# A nanobody against a RelE/StbE family toxin

The binder covers a surface with three parts: an exposed strand near the target's N terminus, a largely hydrophobic face of the neighbouring helices, and a small acidic patch. The target is a type II toxin-antitoxin system mRNA interferase toxin of the RelE/StbE family, from Candidatus Uhrbacteria. The binder is a 122-residue nanobody (VHH). All structures and outcomes here come from computation, not measurement.

Target sequence: MDIVYQPMFLRRLKALTPTVQATVIAKVLLFADLKNHQTLGVHKLHGRLKDRYGFSVTPSIRIVFCYTTTKPREAHLLTVGPHDVYDT

Starting binder: QVQLQESGGGLVQAGGSLRLSCAASGTISSDLSVGWYRQAPGKEREFVATILGEDIIIYADSVKGRFTISRDNAKNTVYLQMNSLKPEDTAVYYCAVSSHGSIFSRRRVDYWGQGTQVTVSS

This is the structural model for those sequences.
Amino acid sequence: MDIVYQPMFLRRLKALTPTVQATVIAKVLLFADLKNHQTLGVHKLHGRLKDRYGFSVTPSIRIVFCYTTTKPREAHLLTVGPHDVYDT
Amino acid sequence: QVQLQESGGGLVQAGGSLRLSCAASGTISSDLSVGWYRQAPGKEREFVATILGEDIIIYADSVKGRFTISRDNAKNTVYLQMNSLKPEDTAVYYCAVSSHGSIFSRRRVDYWGQGTQVTVSS
Repeated sequence: MDIVYQPMFLRRLKALTPTVQATVIAKVLLFADLKNHQTLGVHKLHGRLKDRYGFSVTPSIRIVFCYTTTKPREAHLLTVGPHDVYDT
Repeated sequence: QVQLQESGGGLVQAGGSLRLSCAASGTISSDLSVGWYRQAPGKEREFVATILGEDIIIYADSVKGRFTISRDNAKNTVYLQMNSLKPEDTAVYYCAVSSHGSIFSRRRVDYWGQGTQVTVSS
């Protein structure tokens, strides 16, 4: 599955430590293969984040993404950071 | 419009090294995704490495630890240092630029180079 990032995702990724950045990148590579989505814990979000999805990179760091309506479908990485990224 | 020209390919023995260069004819801003793909005979073009913006680097698992991508914005040039080369690295190597934040999507590449042949003999 093709992966595209939003500018906010890149900015927040750059703000993480190099060790956490490497972990995020490794998880994004796994995420690109749909077979890994269940193991990564990919799930739909609710409330103001409806139509969006998330998964954990570390116990404290999560990614929020959406799917596109294009064909073939792409995943757009929206943001990454502490669990409170869901509260905004 | 950006035009890309790869150079530095050639024949090398297994365990050897090559450095590929990709010169651009137009400005490649630091917010573009720039990377390398390769295509072996009878196979689809596959992702090798990319730079996101200035300093976020992603490698395919098959080349991680052996290949290093770098960028010289002043020279408008992207490099791929390839060490510990294996026969399975034999391919045509393509430089690629994406203006829309693509990580490793072939369909999101805006500009392709013409390719440079790398051949690794056993």

Numbering runs sequentially along each chain and follows no antibody scheme. At the start, the binder's CDR2 lies against the helices, while CDR3 forms backbone hydrogen bonds with target I3 and Y5 and salt bridges with target D2 and E74. Substitutions are always in the binder. Each design is made from, and compared with, the best sequence so far, called the parent sequence.

## The strand edge and neighbouring helices

E54L replaces a CDR2 glutamate that only grazes target K14. The substitution is predicted to be neutral and is not kept. Leucine makes equally little contact with K14, which suggests that this side chain matters little in the starting loop.

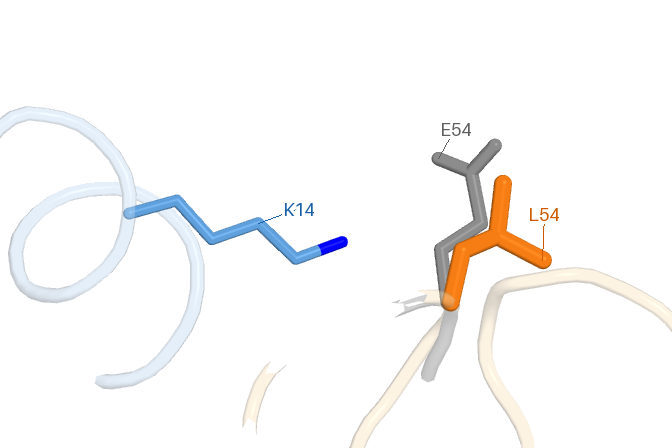
E54L beside target K14, with the old side chain in gray, the new one in orange and the target in blue. Each close-up shows one of several predicted models, with close polar atoms joined by dashes; the text goes by what most predictions agree on, which may be fewer bonds.

I103L+S105Y changes two CDR3 residues: I103 pairs its backbone with target I3 and rests against Y5, and S105 lies against target D2. Predicted binding is reduced, so the parent sequence stays. The model cannot place this binder reliably, leaving no contacts to show which substitution is responsible.

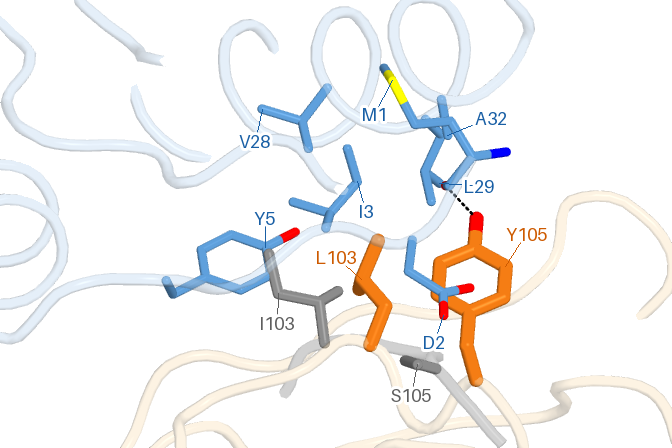
I103L+S105Y among target residues including D2, I3 and Y5.

L52F puts an aromatic ring in place of a CDR2 leucine that contacts target Y5. This is expected to hurt and is dropped. No dependable complex emerges, but a rigid ring may fit poorly in the space that leucine occupies.

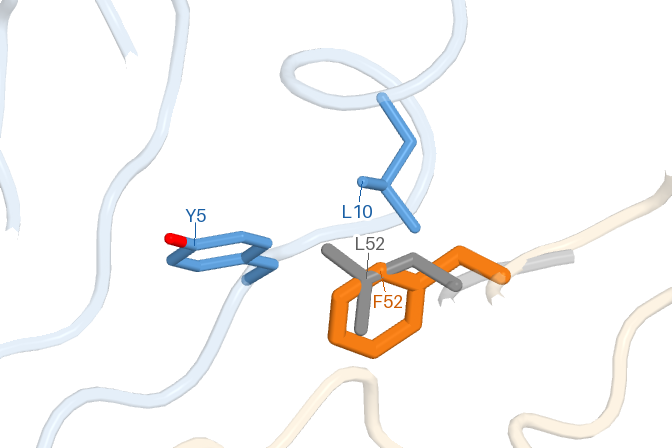
L52F with target Y5 and L10.

Y59L+R107Y alters a tyrosine at the fringe of target L29 and an arginine that forms a salt bridge with target D2 and leans on P72. By the model, the design is less likely to bind, and it is set aside. Its geometry is uncertain. Losing the positive charge beside D2 is a plausible cause, though Y59L may contribute.

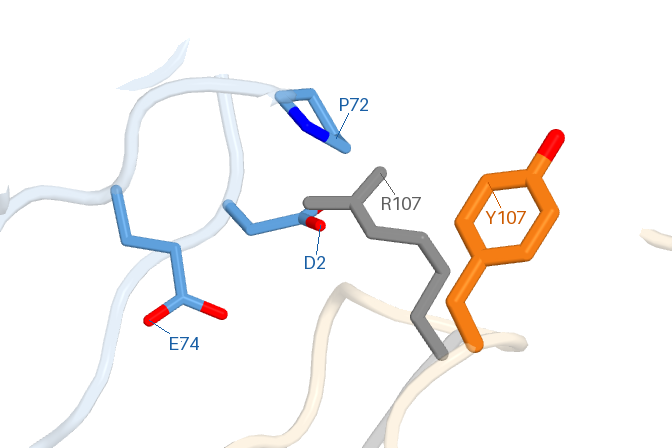
R107Y near target D2, P72 and E74.

I58F+G101Q enlarges a CDR2 isoleucine that touches target I25 and L29, and adds a side chain to a CDR3 glycine whose backbone pairs with target Y5. The modelled interaction gets much stronger, and this becomes the parent sequence. F58 reaches target V28 as well as I25 and L29, while Q101 keeps the backbone hydrogen bond and lies against Y5. Both probably bury more surface, and their contributions cannot be separated.

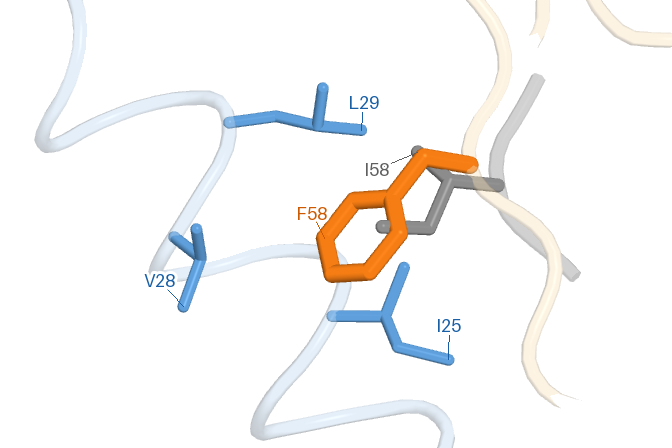
I58F against target I25, V28 and L29.

R106L+R107F makes two CDR3 arginines hydrophobic. R106 only brushes target D2, but R107 now forms salt bridges with target D2 and E74 and a hydrogen bond to the P72 backbone. The pair is predicted to be strongly deleterious and is discarded. Although no reliable placement is found, removing two positive charges beside an acidic patch is a likely cost.

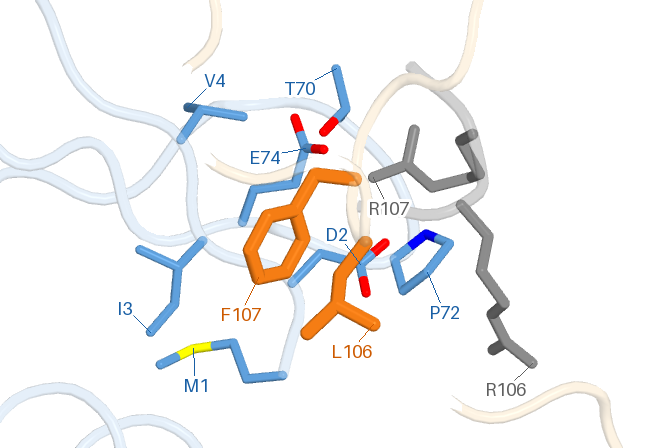
R106L+R107F laid onto the parent sequence's pose, near target D2, P72 and E74.

I103Y replaces the isoleucine that pairs with the target I3 backbone and contacts Y5. Predicted binding is greatly reduced, and isoleucine stays. The bound arrangement is unresolved. Beta-branched residues favor strand geometry, which may explain why neither tyrosine here nor leucine in the earlier pair appears to suit the position.

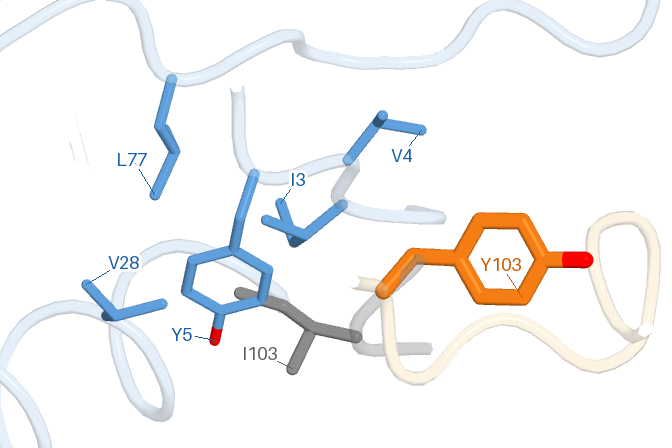
I103Y with target I3, V4, Y5, V28 and L77.

## CDR1, CDR2 and the acidic patch

L52M+D55T changes the leucine now touching target Y5 and L10, along with an aspartate that forms a salt bridge with target K14. The modelled interaction gets weaker, so neither is kept. M52 retains both contacts, whereas T55 hardly reaches K14. The lost charge pair may account for the result, although a more flexible methionine could also carry a cost.

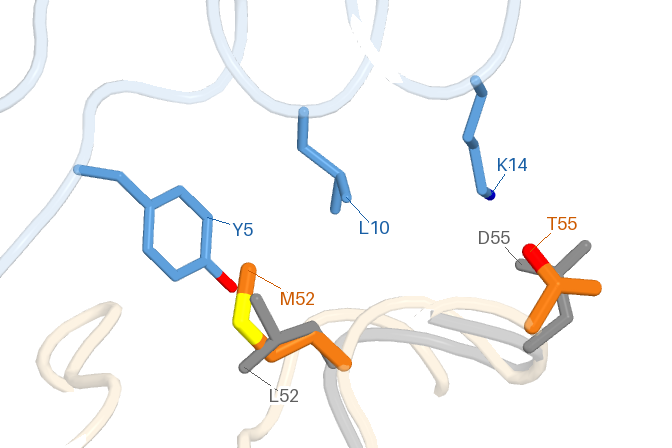
L52M+D55T beside target Y5, L10 and K14.

L52S+F58M+S105Y affects three areas: L52 contacts target Y5 and L10, F58 covers target I25, V28 and L29, and S105 hydrogen bonds to target D2 and E74. The model rates this design far less likely to bind, and it is dropped. It gives no trustworthy complex. Thinner hydrophobic packing and crowding at the acidic patch are both possible reasons.

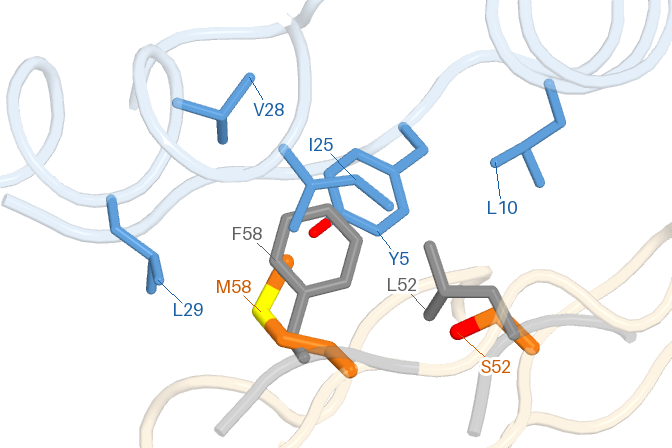
L52S and F58M with target Y5, L10, I25, V28 and L29.

S33T+E54L+R106T changes one residue in each CDR, and these make only glancing contact with target Y5, K14 and D2, respectively. Predicted binding is improved, and all three enter the parent sequence. T33 remains at the edge of Y5, L54 and T106 have no consistent partner, and binder S105 loses its hydrogen bond to target E74. These contacts do not explain the gain.

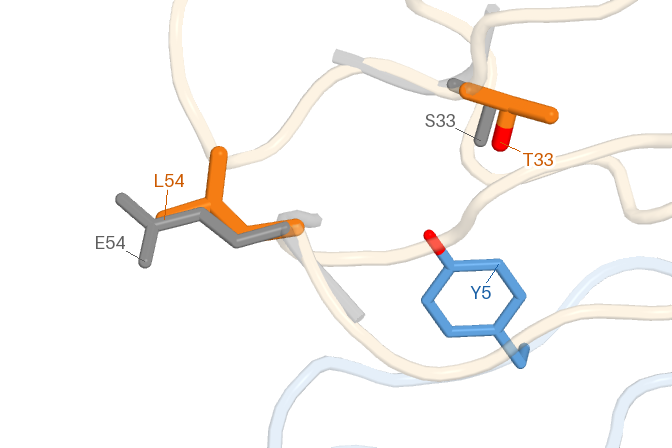
S33T and E54L, shown with target Y5.

T33Y+L52W introduces two large aromatics, replacing the threonine that skims target Y5 and the leucine against Y5 and L10. The combination is expected to hurt badly and is not adopted. The model settles on no clear binding mode, perhaps because the rings crowd the space around Y5.

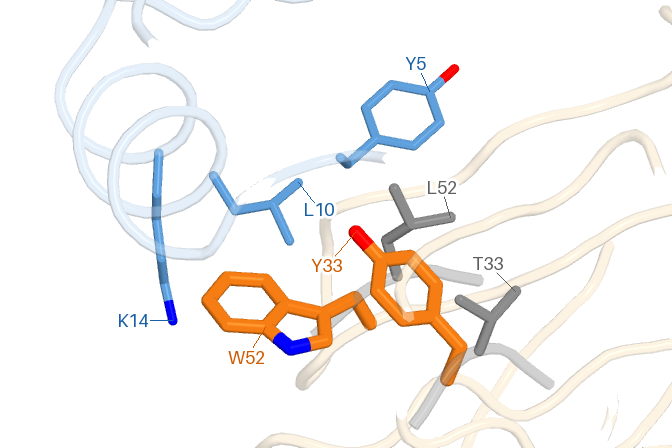
T33Y+L52W near target Y5, L10 and K14.

R108D reverses the charge of a CDR3 arginine that forms a salt bridge with target E74. It is predicted to be deleterious, so arginine remains. D108 sits close to E74, presumably turning an attraction into a repulsion.

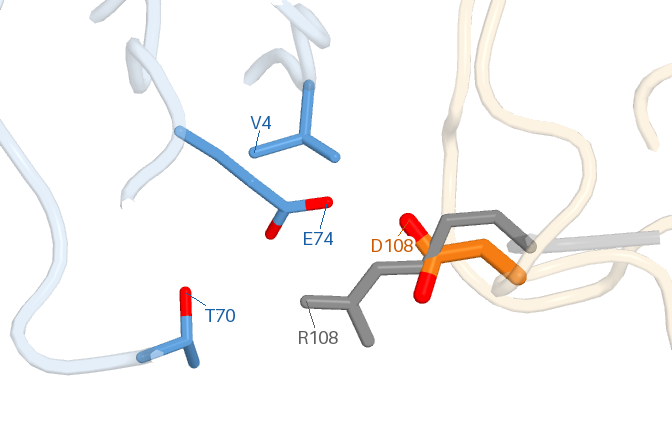
R108D with target V4, T70 and E74.

## The helical face and its borders

G53P replaces a flexible CDR2 glycine whose backbone hydrogen bonds to target K14. The substitution is predicted to be highly beneficial and joins the parent sequence. P53 rests on target L10, and the contacts around it shift. Binder L54 now lies against L10 and K14 and makes a backbone hydrogen bond to K14, while binder D55 loses its salt bridge and I56 leaves L10 and K14. Proline restricts the backbone, so it probably holds the loop in a shape that brings L54 onto the helix.

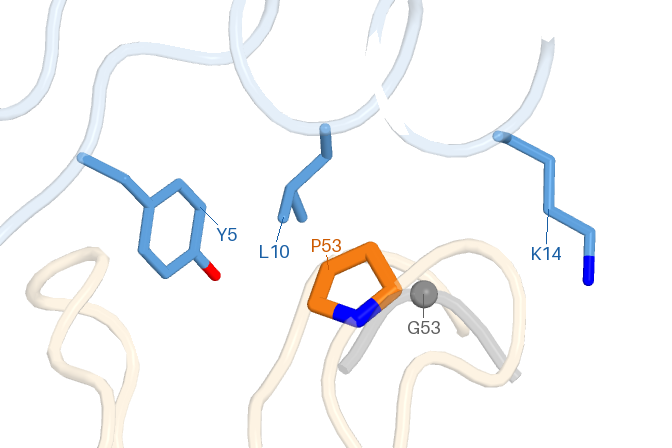
G53P beside target Y5, L10 and K14.

F58W enlarges the ring covering target I25, V28 and L29. Predicted binding is reduced, and phenylalanine is retained. W58 touches the same three residues. Elsewhere, binder I56 gains contact with target L10, and binder T33 loses a hydrogen bond that it makes to target Y5 in the parent sequence. The larger ring may shift the binder without reaching anything new itself.

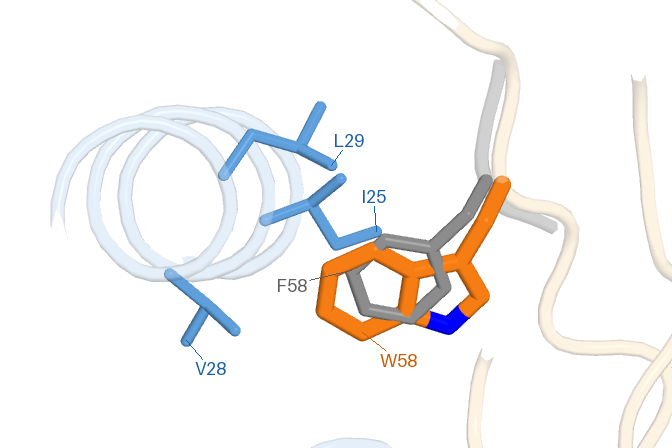
F58W against target I25, V28 and L29.

S105D puts a carboxylate in place of the serine that touches and hydrogen bonds to target D2. The modelled interaction becomes far weaker, and serine stays. D105 still contacts D2, but the hydrogen bond is gone and its charge lies near both D2 and target E74. Repulsion is the likely cause.

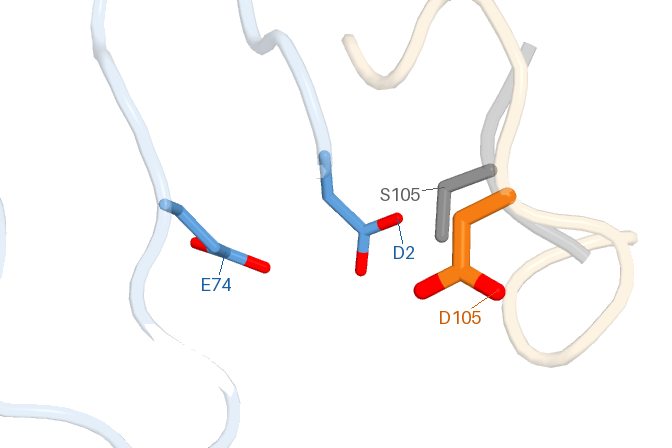
S105D near target D2 and E74.

F58L+Y59S removes two aromatic rings, one spanning target I25, V28 and L29 and the other just reaching L29. This is expected to hurt, and the parent sequence stands. L58 holds only I25, S59 remains marginal, and binder I56 picks up target L10. Reduced coverage of the helix probably matters most, though the pair does not isolate it.

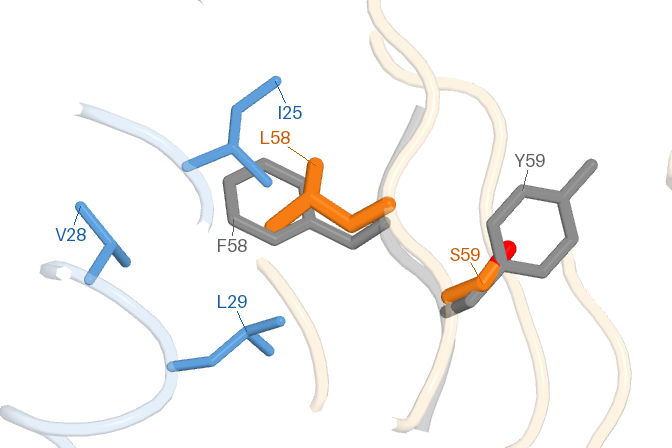
F58L+Y59S with target I25, V28 and L29.

L52F+L54V+F104L exchanges three hydrophobic residues. L52 contacts target Y5 and L10, L54 lies along target L10, R11 and K14, and F104 sits against target I3, L29 and A32. By the model, the design is much less likely to bind, and it is discarded. Each position loses partners: F52 no longer reaches L10, V54 misses R11, and L104 keeps only L29. Binder I56 gains L10 and K14, apparently too little to offset the combined losses.

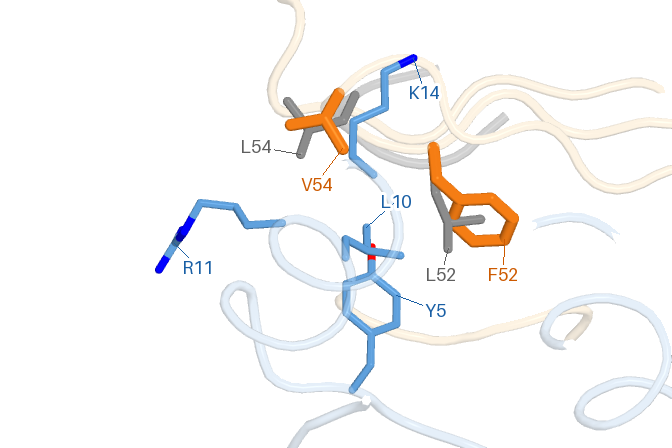
L52F and L54V beside target Y5, L10, R11 and K14.

T33V+P53G removes the hydroxyl that hydrogen bonds to target Y5 and the proline ring that touches target L10. Predicted binding is sharply reduced, so both are rejected. V33 makes only nonpolar contact with Y5. CDR2 returns to its earlier arrangement, with G53 and D55 bonding to target K14, I56 back on L10 and K14, and L54 disengaged. Given the effect of G53P alone, the reversion probably explains much of the loss.

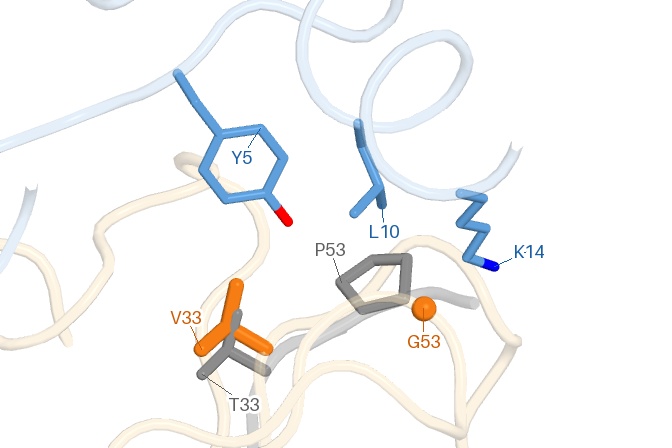
T33V+P53G with target Y5, L10 and K14.

L54D places an acid where leucine contacts target L10, R11 and K14 and hydrogen bonds to K14 through its backbone. The substitution is predicted to be deleterious and is not kept. D54 gains a salt bridge with K14 but gives up L10, R11 and the backbone bond. Binder T33 also loses its bond to target Y5, and binder L52 its contact with L10. One charge pair seems a poor exchange for this network.

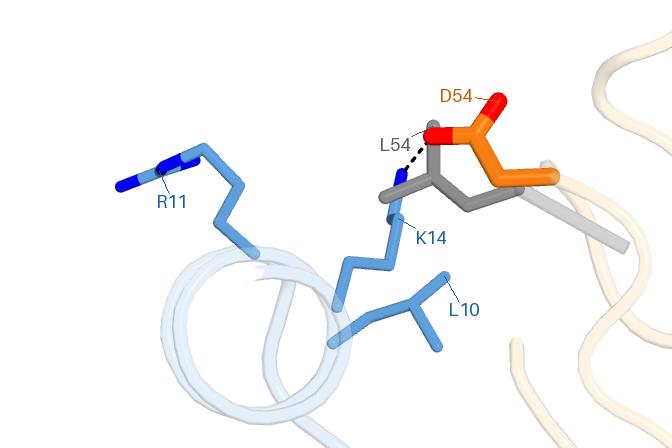
L54D near target L10, R11 and K14.

## The whole interface

The best design is S33T+G53P+E54L+I58F+G101Q+R106T. Its predicted binding is greatly improved over the start, and its interface is modelled with confidence.

Final binder: QVQLQESGGGLVQAGGSLRLSCAASGTISSDLTVGWYRQAPGKEREFVATILPLDIIFYADSVKGRFTISRDNAKNTVYLQMNSLKPEDTAVYYCAVSSHQSIFSTRRVDYWGQGTQVTVSS

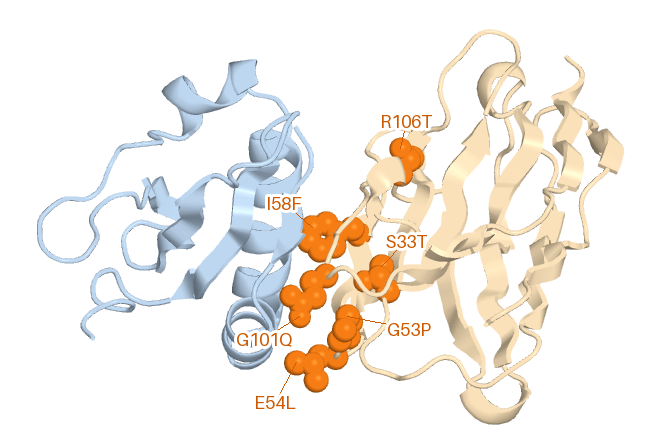
The final complex, with the target in pale blue, the binder in pale orange and the side chains that differ from the start as orange spheres.

Along the target's strand, the predictions favor backbone pairing from binder positions 101 and 103 to Y5 and I3. Glutamine at 101 also contacts target Y5 and P7, and isoleucine is preferred at 103. Binder F104 spans target I3, L29 and A32, while binder T33 offers Y5 a hydrogen bond whose separate value is untested.

On the helices, they favor closely fitted hydrophobic side chains in CDR2: leucine at 52, proline at 53 and, with that proline present, leucine at 54, together covering target L10, R11 and K14. Phenylalanine at 58 is the best match tried for target I25, V28 and L29.

At target D2 and E74, they favor a small, neutral hydrogen-bonding serine at binder position 105 and arginines at 107 and 108. The changes to avoid in the binder, by the model, are acids at 105 or 108, aspartate at 54, glycine at 53, aromatics at 52, 103 or 107, and tryptophan at 58.